The surface this nanobody covers lies on one face of the target, a bacterial response regulator or one domain of it. It takes in R68 on one helix, the nearby loop residues Y72, N73 and L74, and a continuous stretch from K86 to Y97. The patch is mixed: oily at V89, I92 and A93, positive at R68, K86 and K90, negative at D95, and aromatic at Y72 and Y97. Everything said here about structure and binding is computed, not measured, and whether any of these designs really binds is unknown.

Target sequence: MAKVLIVDDEENIRYLYSEELKADGYEVITADSGYKLLERIEKERPDIILLDIKMADYNGLDLLQDIRNKYYNLPVILCTAYDSYKSDVKTIAADSYVIKSFDLTELKKRITQALETMVPET

Starting nanobody: QVQLQESGGGLVQAGGSLRLSCAASGIISHRNAWAWYRQTPGKQRERIAIIISEDLTDYVDSVKGRFTISRDDAKNTMYLQMNSLIPEDTAVYYCNLYLFVRGTILEFWGRGTQVTVSS

Co-folded model of the target and the binder:
């Protein structure tokens, strides 16, 4: 059973996505900010992270760089309300970029793909 | 060292098409992105297209619908399909590659290829 960490400062998003992914058989944990995110990742050992870009006190693209400095292969999907970041080169550190929607079809597809993809570390 | 080589430029009549290629030599990281830039004399180099993944591409408005960026990871090659060319597309076209390596984004440039669109 894959463990999903959702990092998003919007309570409604955390709840909706958590319930939908649990129904699909995932274990789901959530964080409402980037506060001590690397410590949380080390403690909880998620298999994949859904990471919001624009949060009140945190920039998800900067958090993504922090994650990649320690976890080169840990899957990270950027999940954001905004398409304006899609051409930002920092997104190359993520496995996917998904626009937030109440319809999780695309997100679920990207989660499955990210968990099945092997990434060489060299 | 990664080196980039563009090809496929040349002279074409307005309304015509060209396909540019850019091949990378050397080992490139799995996490990468490619871009095409163009430059006319006396102007700043402009990014006209970027491909971060096959599903994550972007274009400037002046080429949307006419140009298509693509990549073939097995060949370490990026392409630009240029359709419905107009004289304003005349420029030197540069290949640009971004590699994500150990928390750093490295950037590489090709030497450029001339595209000339005659009216």
């Amino acid at each position: 059973m894959a463990k999903v960490l959702i990092v998003d400062d919007e309570e409604n998003i955390r709840y909706l996505y958590s319930e939908e992914l649990k129904a699909d058989g995932y274990e789901v944990i959530t964080a409402d900010s980037g506060y001590k995110l690397l410590e949380r990742i080390e403690k909880e050992r998620p298999d994949i992270i859904l990471l919001d870009i624009k949060m009140a006190d945190y920039n998800g693209l900067d958090l993504l760089q922090d994650i990649r400095n320690k976890y080169y292969n840990l899957p990270v999907i950027l999940c954001t309300a905004y398409d304006s970041y899609k051409s930002d080169v920092k997104t190359i550190a993520a496995d996917s970029y998904v626009i937030k929607s109440f319809d999780l079809t695309e997100l679920k597809k990207r989660i499955t793909q990210a968990l099945e993809t092997m990434v060489p570390e060299t | 060292q990664v080196q980039l080589q563009e090809s496929g430029g040349g002279l074409v009549q307005a309304g015509g098409s060209l396909r540019l290629s850019c091949a990378a030599s050397g080992i490139i990281s799995h996490r990468n992105a490619w871009a095409w830039y163009r430059q006319t004399p006396g102007k700043q180099r402009e990014r006209i297209a970027i491909i971060i993944s096959e599903d994550l591409t972007d274009y400037v408005d002046s080429v949307k619908g006419r140009f298509t960026i693509s990549r073939d990871d097995a060949k370490n090659t990026m392409y630009l399909q240029m359709n419905s060319l107009i004289p304003e597309d005349t420029a030197v076209y540069y290949c640009n590659l971004y590699l994500f390596v150990r928390g750093t984004i490295l950037e590489f440039w090709g030497r450029g290829t001339q595209v000339t669109v005659s009216s």

Both chains are numbered sequentially as shown, so binder numbers are not a standard antibody scheme. In the starting model, binder R31 in CDR1 sits by target R68, Y72, A93 and D95. CDR2 lies over target K86, S87, I92 and Y97, while CDR3 brings Y98, F100 and I105 to the oily patch. Framework residue R47 hydrogen-bonds to the backbone of target S87.

Each step below replaces a few binder residues in the working design, the best found so far. Try to guess each outcome before reading the result.

### Step 1: R31D/D58Y/G103Y

What happens when R31 turns acidic while D58 and G103 both become tyrosine? In the working design, the R31 side chain forms a salt bridge with target D95 and hydrogen-bonds to the backbone of target Y72, though it also sits near the like charge of R68. D58 rests against target K86 and S87, and G103 only grazes Q65 and N69.

Result: The variant strongly underperforms in silico, so the working design stays as it is. The model gives no reliable placement for the new residues. A plausible reason is that D31 would bring a negative charge towards target D95, but three replacements came together and none can be singled out.

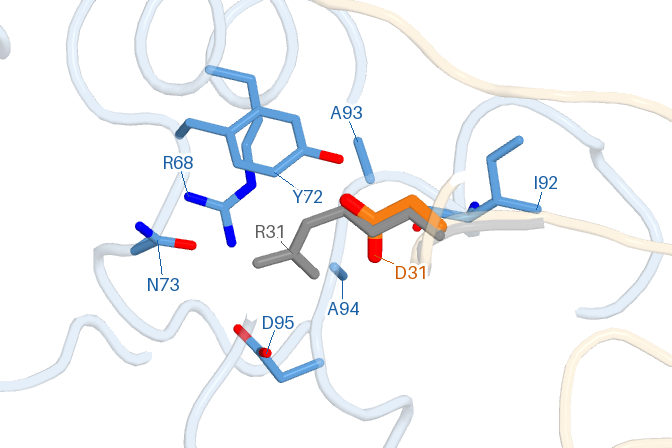
Close-up of R31D laid onto the earlier design's pose, with the old side chain gray, the new one orange and target residues R68, Y72, N73, I92, A93, A94 and D95 blue. Dashes in these pictures mark polar contacts in a single prediction; only those that persist from model to model count as bonds in the text.

### Step 2: R31S/N32Y/L56F

Can a small polar residue stand in for R31 if aromatic rings are added nearby? R31 has the same contacts as before. Its neighbor N32 only brushes target I92, and L56 in CDR2 lies against target K86 and Y97.

Result: Predicted binding is reduced, and the working design is kept. No new contacts can be read with confidence. Serine is short and uncharged, so it cannot replace the salt bridge to target D95, which may contribute to the loss; the two added rings remain possible causes too.

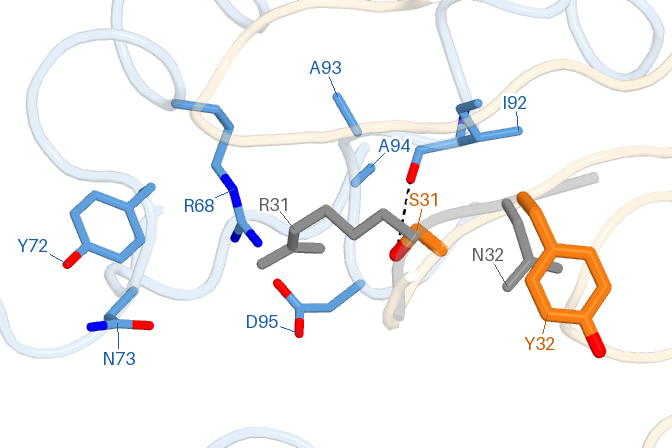
Close-up of R31S and N32Y with target residues R68, Y72, N73, I92, A93, A94 and D95.

### Step 3: I52R/D55T/Y98I

What if CDR2 gains a positive charge at 52 and loses a negative one at 55, while CDR3 gives up a tyrosine? I52 sits on target S87 and I92, D55 forms a salt bridge with target R110, and Y98 lies against target V89.

Result: This is a far poorer predicted binder, and none of the replacements is carried forward. The new side chains have no dependable modelled position. Isoleucine lacks both the ring and the hydroxyl of Y98, which may matter, but the step does not separate that change from the two in CDR2.

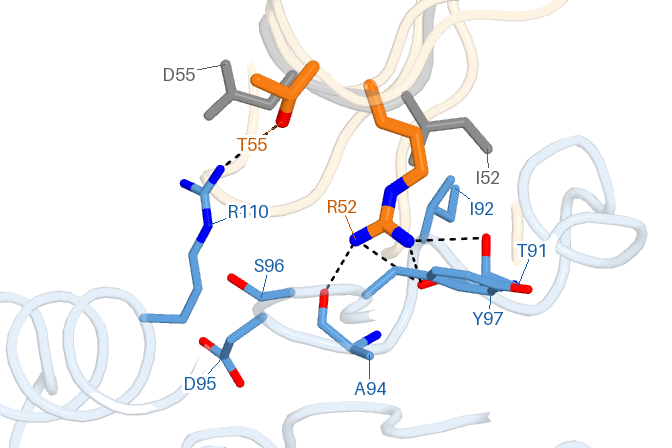
Close-up of I52R and D55T with target residues T91, I92, A94, D95, S96, Y97 and R110.

### Step 4: S29G/R31E

Does R31 tolerate an acid of greater length, paired with a glycine at 29? S29 makes only slight contact with target Y72, whereas R31 still holds its salt bridge to target D95 and its hydrogen bond to the backbone of Y72.

Result: The pair is expected to reduce affinity greatly, and the working design is unchanged. The model does not settle on a trustworthy arrangement. The probable problem is charge, since E31 cannot pair with the acidic D95 as arginine does, although S29G may also play a part.

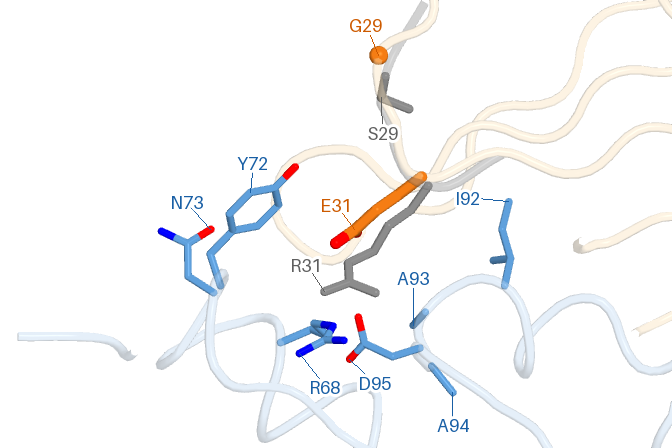
Close-up of S29G and R31E with target residues R68, Y72, N73, I92, A93, A94 and D95.

### Step 5: R31P/L56I/F100M

Here three contact residues change at once. R31 has the polar contacts already described, L56 touches target K86 and Y97, and F100 in CDR3 spreads over target R68, Y72, I92 and A93. How much does the design lose?

Result: Predicted binding is essentially unchanged, and the working design is retained. P31 now rests on target I92, I56 makes only slight contact with K86, and M100 keeps I92 and A93 but not R68 or Y72. The salt bridge between binder D55 and target R110 also disappears. The contacts do not explain why so many losses leave the prediction level.

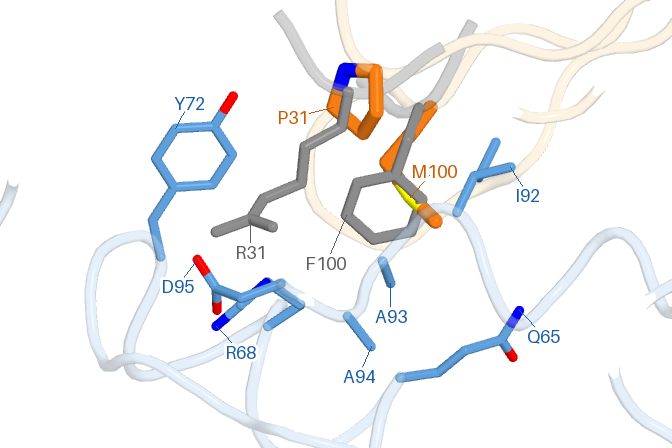
Close-up of R31P and F100M with target residues Q65, R68, Y72, I92, A93, A94 and D95.

### Step 6: I52R/L56M/L99Q

What does an arginine at 52 do in this company? I52 touches target S87 and I92, L56 lies against K86 and Y97, and L99 only skims I92.

Result: The variant outperforms the working design in silico, and all three replacements are carried forward. The R52 side chain hydrogen-bonds to T91 and to the backbone of T91 and A94, while still resting on I92. M56 keeps both contacts of L56, Q99 still skims I92, and binder D55 now lies near the like charge of target E106. The new hydrogen bonds, which isoleucine could not make, are the likeliest source of the gain, though the step does not isolate them.

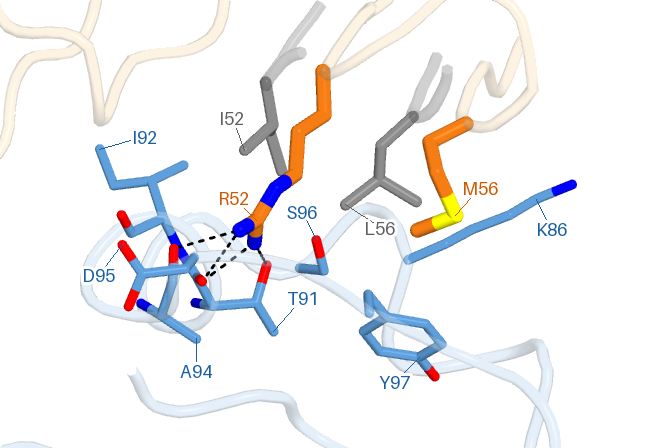
Close-up of I52R and L56M with target residues K86, T91, I92, A94, D95, S96 and Y97.

### Step 7: D58R/Y98W

Would a reversed charge in CDR2 and a larger ring in CDR3 help? D58 lies against target K86 and S87, and Y98 against V89.

Result: The pair underperforms in silico by a wide margin, so D58 and Y98 stay. No convincing placement emerges for either new side chain. Arginine would put a positive charge near the positive K86, a likely source of repulsion, but the tryptophan could be at fault as well.

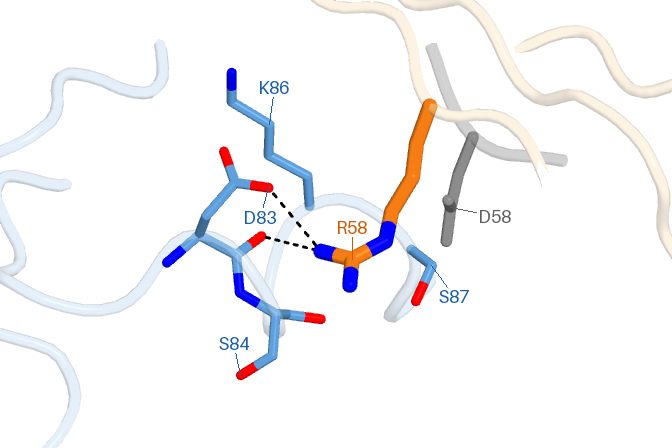
Close-up of D58R with target residues D83, S84, K86 and S87.

### Step 8: R52I/S53T/M56L

Can CDR2 return to I52 and L56, with a threonine added at 53? R52 supplies hydrogen bonds to target T91 and A94 and contact with I92. M56 touches K86 and Y97, and S53 has no lasting contact with the target.

Result: This is a poorer predicted binder, and R52, S53 and M56 remain. I52 goes back to touching S87 and I92, L56 keeps the contacts of M56, and T53 still finds no partner. Binder R31 gains contact with I92 and a hydrogen bond to the backbone of A93. The lost hydrogen bonds of R52 are the probable cost, with some doubt because three residues changed.

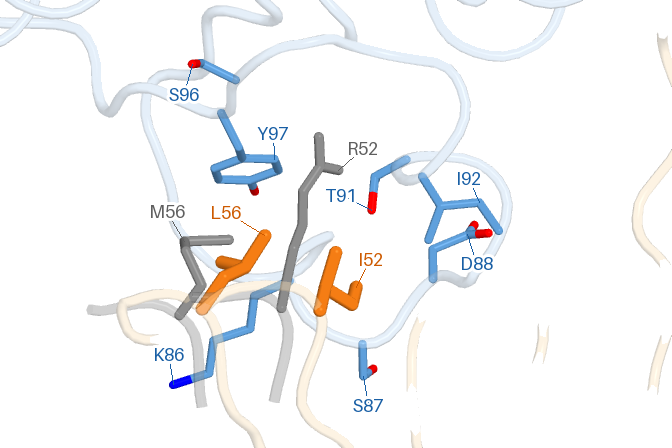
Close-up of R52I and M56L with target residues K86, S87, D88, T91, I92, S96 and Y97.

### Step 9: R31K/F100I

If R31 keeps its charge but changes shape, and F100 loses its ring, does the interface hold? R31 contacts target R68 and A93, hydrogen-bonds to the backbone of Y72 and forms a salt bridge with D95. F100 covers R68, Y72, I92 and A93, and its own backbone hydrogen-bonds to Y72.

Result: Predicted binding is greatly reduced, and neither replacement is kept. K31 retains the salt bridge and touches R68 and Y72, but loses its hydrogen bond to Y72. I100 reaches only I92 and A93. Elsewhere, R47 gains a hydrogen bond to S87, and I105 lets go of I92. Losing the aromatic ring beside Y72 may hurt, yet methionine at 100 made a similar sacrifice in step 5 without a predicted penalty, so the cause stays open.

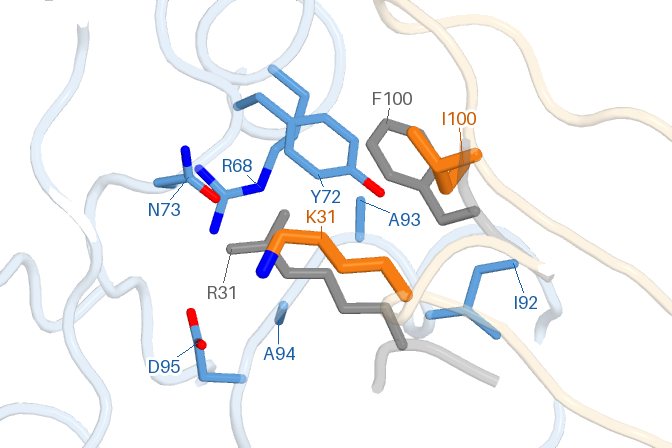
Close-up of R31K and F100I with target residues R68, Y72, N73, I92, A93, A94 and D95.

### Step 10: R31W/Y98F/I105D

What if R31 becomes a large ring, Y98 loses its hydroxyl and I105 becomes an acid? R31 has the polar contacts described in step 9, Y98 sits on target V89, and I105 sits on V89 and I92.

Result: The variant is expected to reduce affinity, and the working design stands. W31 touches R68, Y72, A93, A94, D95 and V119 and keeps a hydrogen bond to the backbone of Y72, but the salt bridge is gone. F98 covers V89 and I92, while D105 merely grazes Q65. Around them, H30 gains V119, M56 loses K86, and F100 trades I92 and A93 for N69. An acid is a poor match for the oily V89 and I92, which probably contributes.

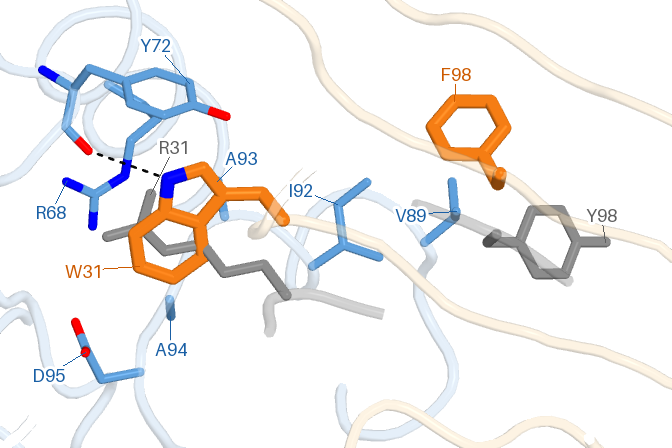
Close-up of R31W and Y98F with target residues R68, Y72, V89, I92, A93, A94 and D95.

### Step 11: T57N/T104G/L106V

Can replacements with little direct contact matter? T57 hydrogen-bonds to target K86 through its own backbone, while T104 and L106 in CDR3 have no lasting contact with the target.

Result: This is a better predicted binder, and all three replacements join the working design. N57 keeps the backbone hydrogen bond, and G104 and V106 still have no steady partner. The one new contact comes from binder R102, which now rests on Y72. That alone does not explain the gain.

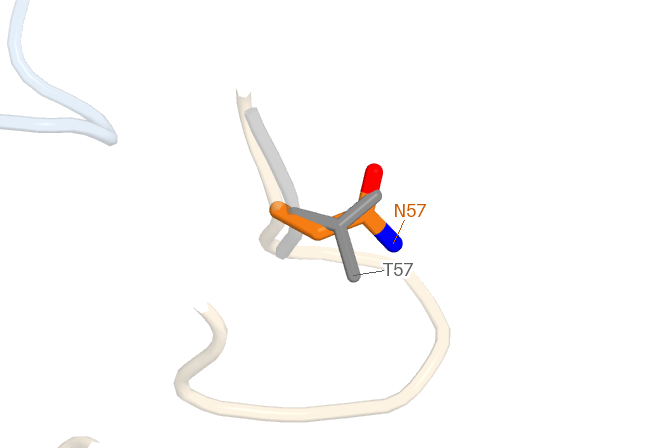
Close-up of T57N, where no target residue is close enough to be drawn.

### Step 12: R52L/D58K

What happens if R52 becomes oily and D58 becomes positive? R52 hydrogen-bonds to target T91 and to the backbone of T91 and A94, and touches I92. D58 lies against K86 and S87.

Result: The pair falls far short of the working design in silico, and R52 and D58 are kept. L52 holds only I92, and K58 holds S87 but loses K86. R31 gains contact with R68, and D55 moves away from E106. Leucine cannot replace the hydrogen bonds of R52, a likely part of the loss, though the charge reversal at 58 is tangled up with it.

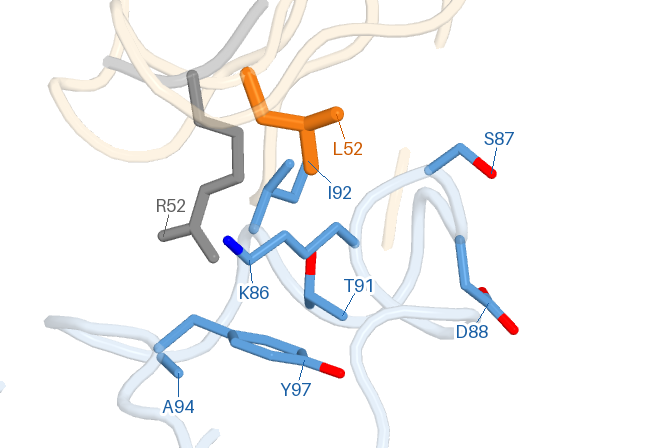
Close-up of R52L with target residues K86, S87, D88, T91, I92, A94 and Y97.

### Step 13: N57Y/Y98F/F100V

Do a ring at 57, a phenylalanine at 98 and a small valine at 100 suit the site? N57 hydrogen-bonds to target K86 through its backbone, Y98 touches V89, and F100 covers R68, Y72, I92 and A93.

Result: Predicted binding is much reduced, and the working design is unaltered. Y57 has only a passing contact with K86, and F98 keeps V89. V100 retains I92 and A93 and gains a backbone hydrogen bond to Y72, while R31 now touches A93. Valine is smaller than phenylalanine and no longer covers R68 or Y72 with its side chain, a probable but unisolated cause.

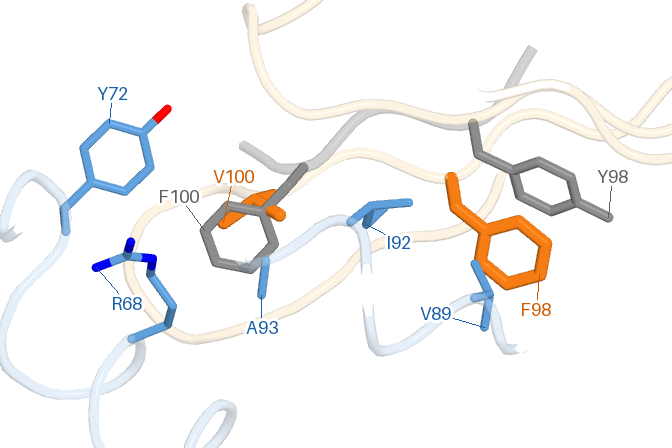
Close-up of Y98F and F100V with target residues R68, Y72, V89, I92 and A93.

### Step 14: S29P/V101L

What do a proline in CDR1 and a slightly larger oily residue in CDR3 bring? S29 has no lasting contact with the target, and V101 only brushes Y72.

Result: The variant is a better predicted binder, and both replacements are carried forward. Yet P29 still lacks a steady partner, and L101 brushes Y72 just as valine did. The contacts leave the gain unexplained.

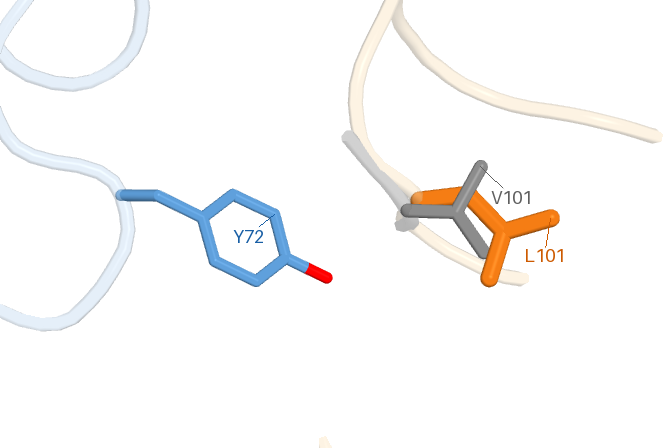
Close-up of V101L with target residue Y72.

### Step 15: N32F/A33S/D55S

Can CDR1 take a ring at 32 and a hydroxyl at 33 while D55 loses its charge? N32 and A33 both make slight contact with target I92, and D55 now has no steady contact.

Result: This variant is far poorer in prediction, so N32, A33 and D55 remain. None of the new residues has a placement worth trusting. Phenylalanine is much bulkier than asparagine and may crowd this spot, but the other two changes could equally matter.

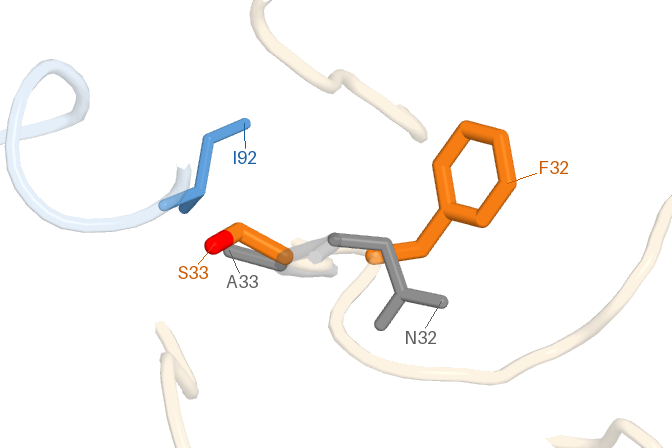
Close-up of N32F and A33S laid onto the earlier design's pose, with target residue I92.

### Step 16: R31E/L101I

Could an acid at 31 pair with target R68 instead of D95? R31 still has its salt bridge with D95 and its hydrogen bond to the backbone of Y72, with R68 close by. L101 brushes Y72.

Result: The pair is expected to reduce affinity greatly, and the working design keeps R31 and L101. E31 does form a salt bridge with R68 and touches I92, and R52 gains a hydrogen bond to the backbone of D95. I101 brushes Y72 as before. The new salt bridge apparently does not make up for losing the attraction to D95, though L101I came along with it.

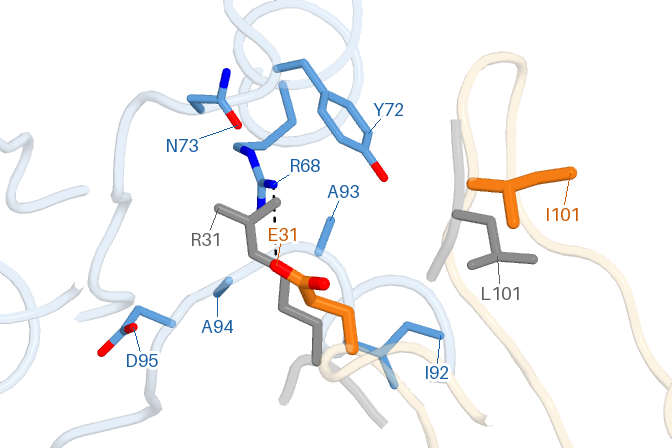
Close-up of R31E and L101I with target residues R68, Y72, N73, I92, A93, A94 and D95.

### Step 17: Y98I/R102S/I105V

How much trimming can CDR3 stand? Y98 sits on target V89, R102 on Y72, and I105 on V89 and I92.

Result: The variant underperforms in silico by a large margin, and the working design is retained. No new contacts can be assigned with confidence. All three new side chains are smaller, so they probably cover less of the target, but their shares of the loss cannot be told apart.

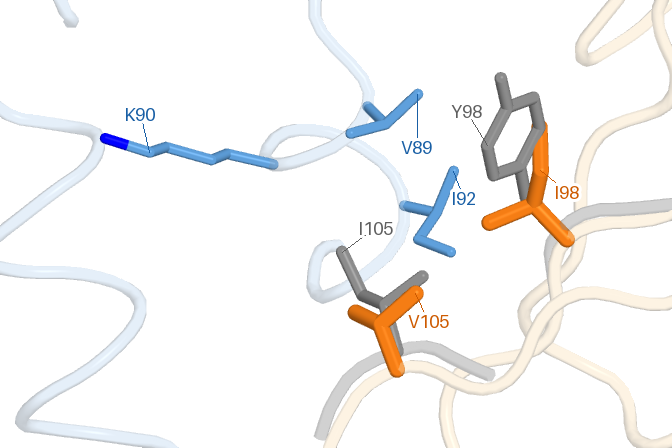
Close-up of Y98I and I105V with target residues V89, K90 and I92.

### What this target wants from a binder

The best design is the one left by step 14, predicted to be far better than the start, with a moderately confident interface.

Final nanobody: QVQLQESGGGLVQAGGSLRLSCAASGIIPHRNAWAWYRQTPGKQRERIAIIRSEDMNDYVDSVKGRFTISRDDAKNTMYLQMNSLIPEDTAVYYCNLYQFLRGGIVEFWGRGTQVTVSS

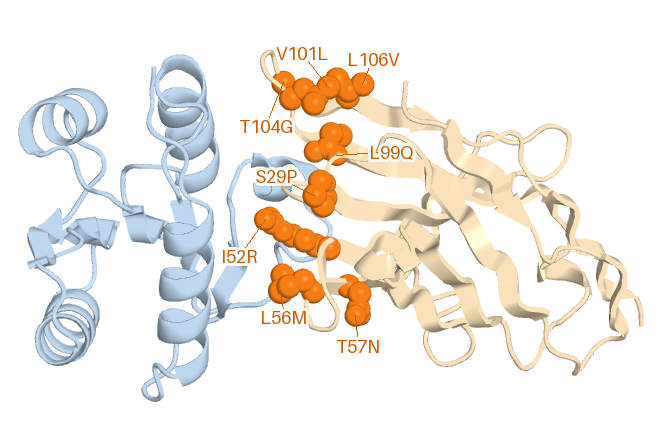
The whole final complex, with the target pale blue, the binder pale orange and the side chains that differ from the start shown as orange spheres.

The predictions favor arginine at 31, placed to pair with target D95 and hydrogen-bond to the backbone of Y72. No replacement there improves on it, and both acids do badly, even when one pairs with R68. The proline variant, however, comes out level.

At 52 they favor arginine, which can hydrogen-bond around T91 and A94 while touching I92. It joins one clear gain, and both later steps that remove it lose ground. It also appears in the failed step 3, so it does not rescue every combination.

At 58, aspartate beside K86 is the safest choice: tyrosine, arginine and lysine all appear in much poorer variants. At 56, an oily side chain reaching K86 and Y97 fits, with methionine in the best design.

In CDR3, the predictions favor tyrosine at 98, a broad phenylalanine at 100 and isoleucine at 105 over the oily patch of V89, I92 and A93. Avoid an acid at 105 and small side chains at 100, bearing in mind that these changes were always tested in company. Lastly, the gains from steps 11 and 14 came largely from residues with little or no direct contact, so positions beyond the interface deserve attention too.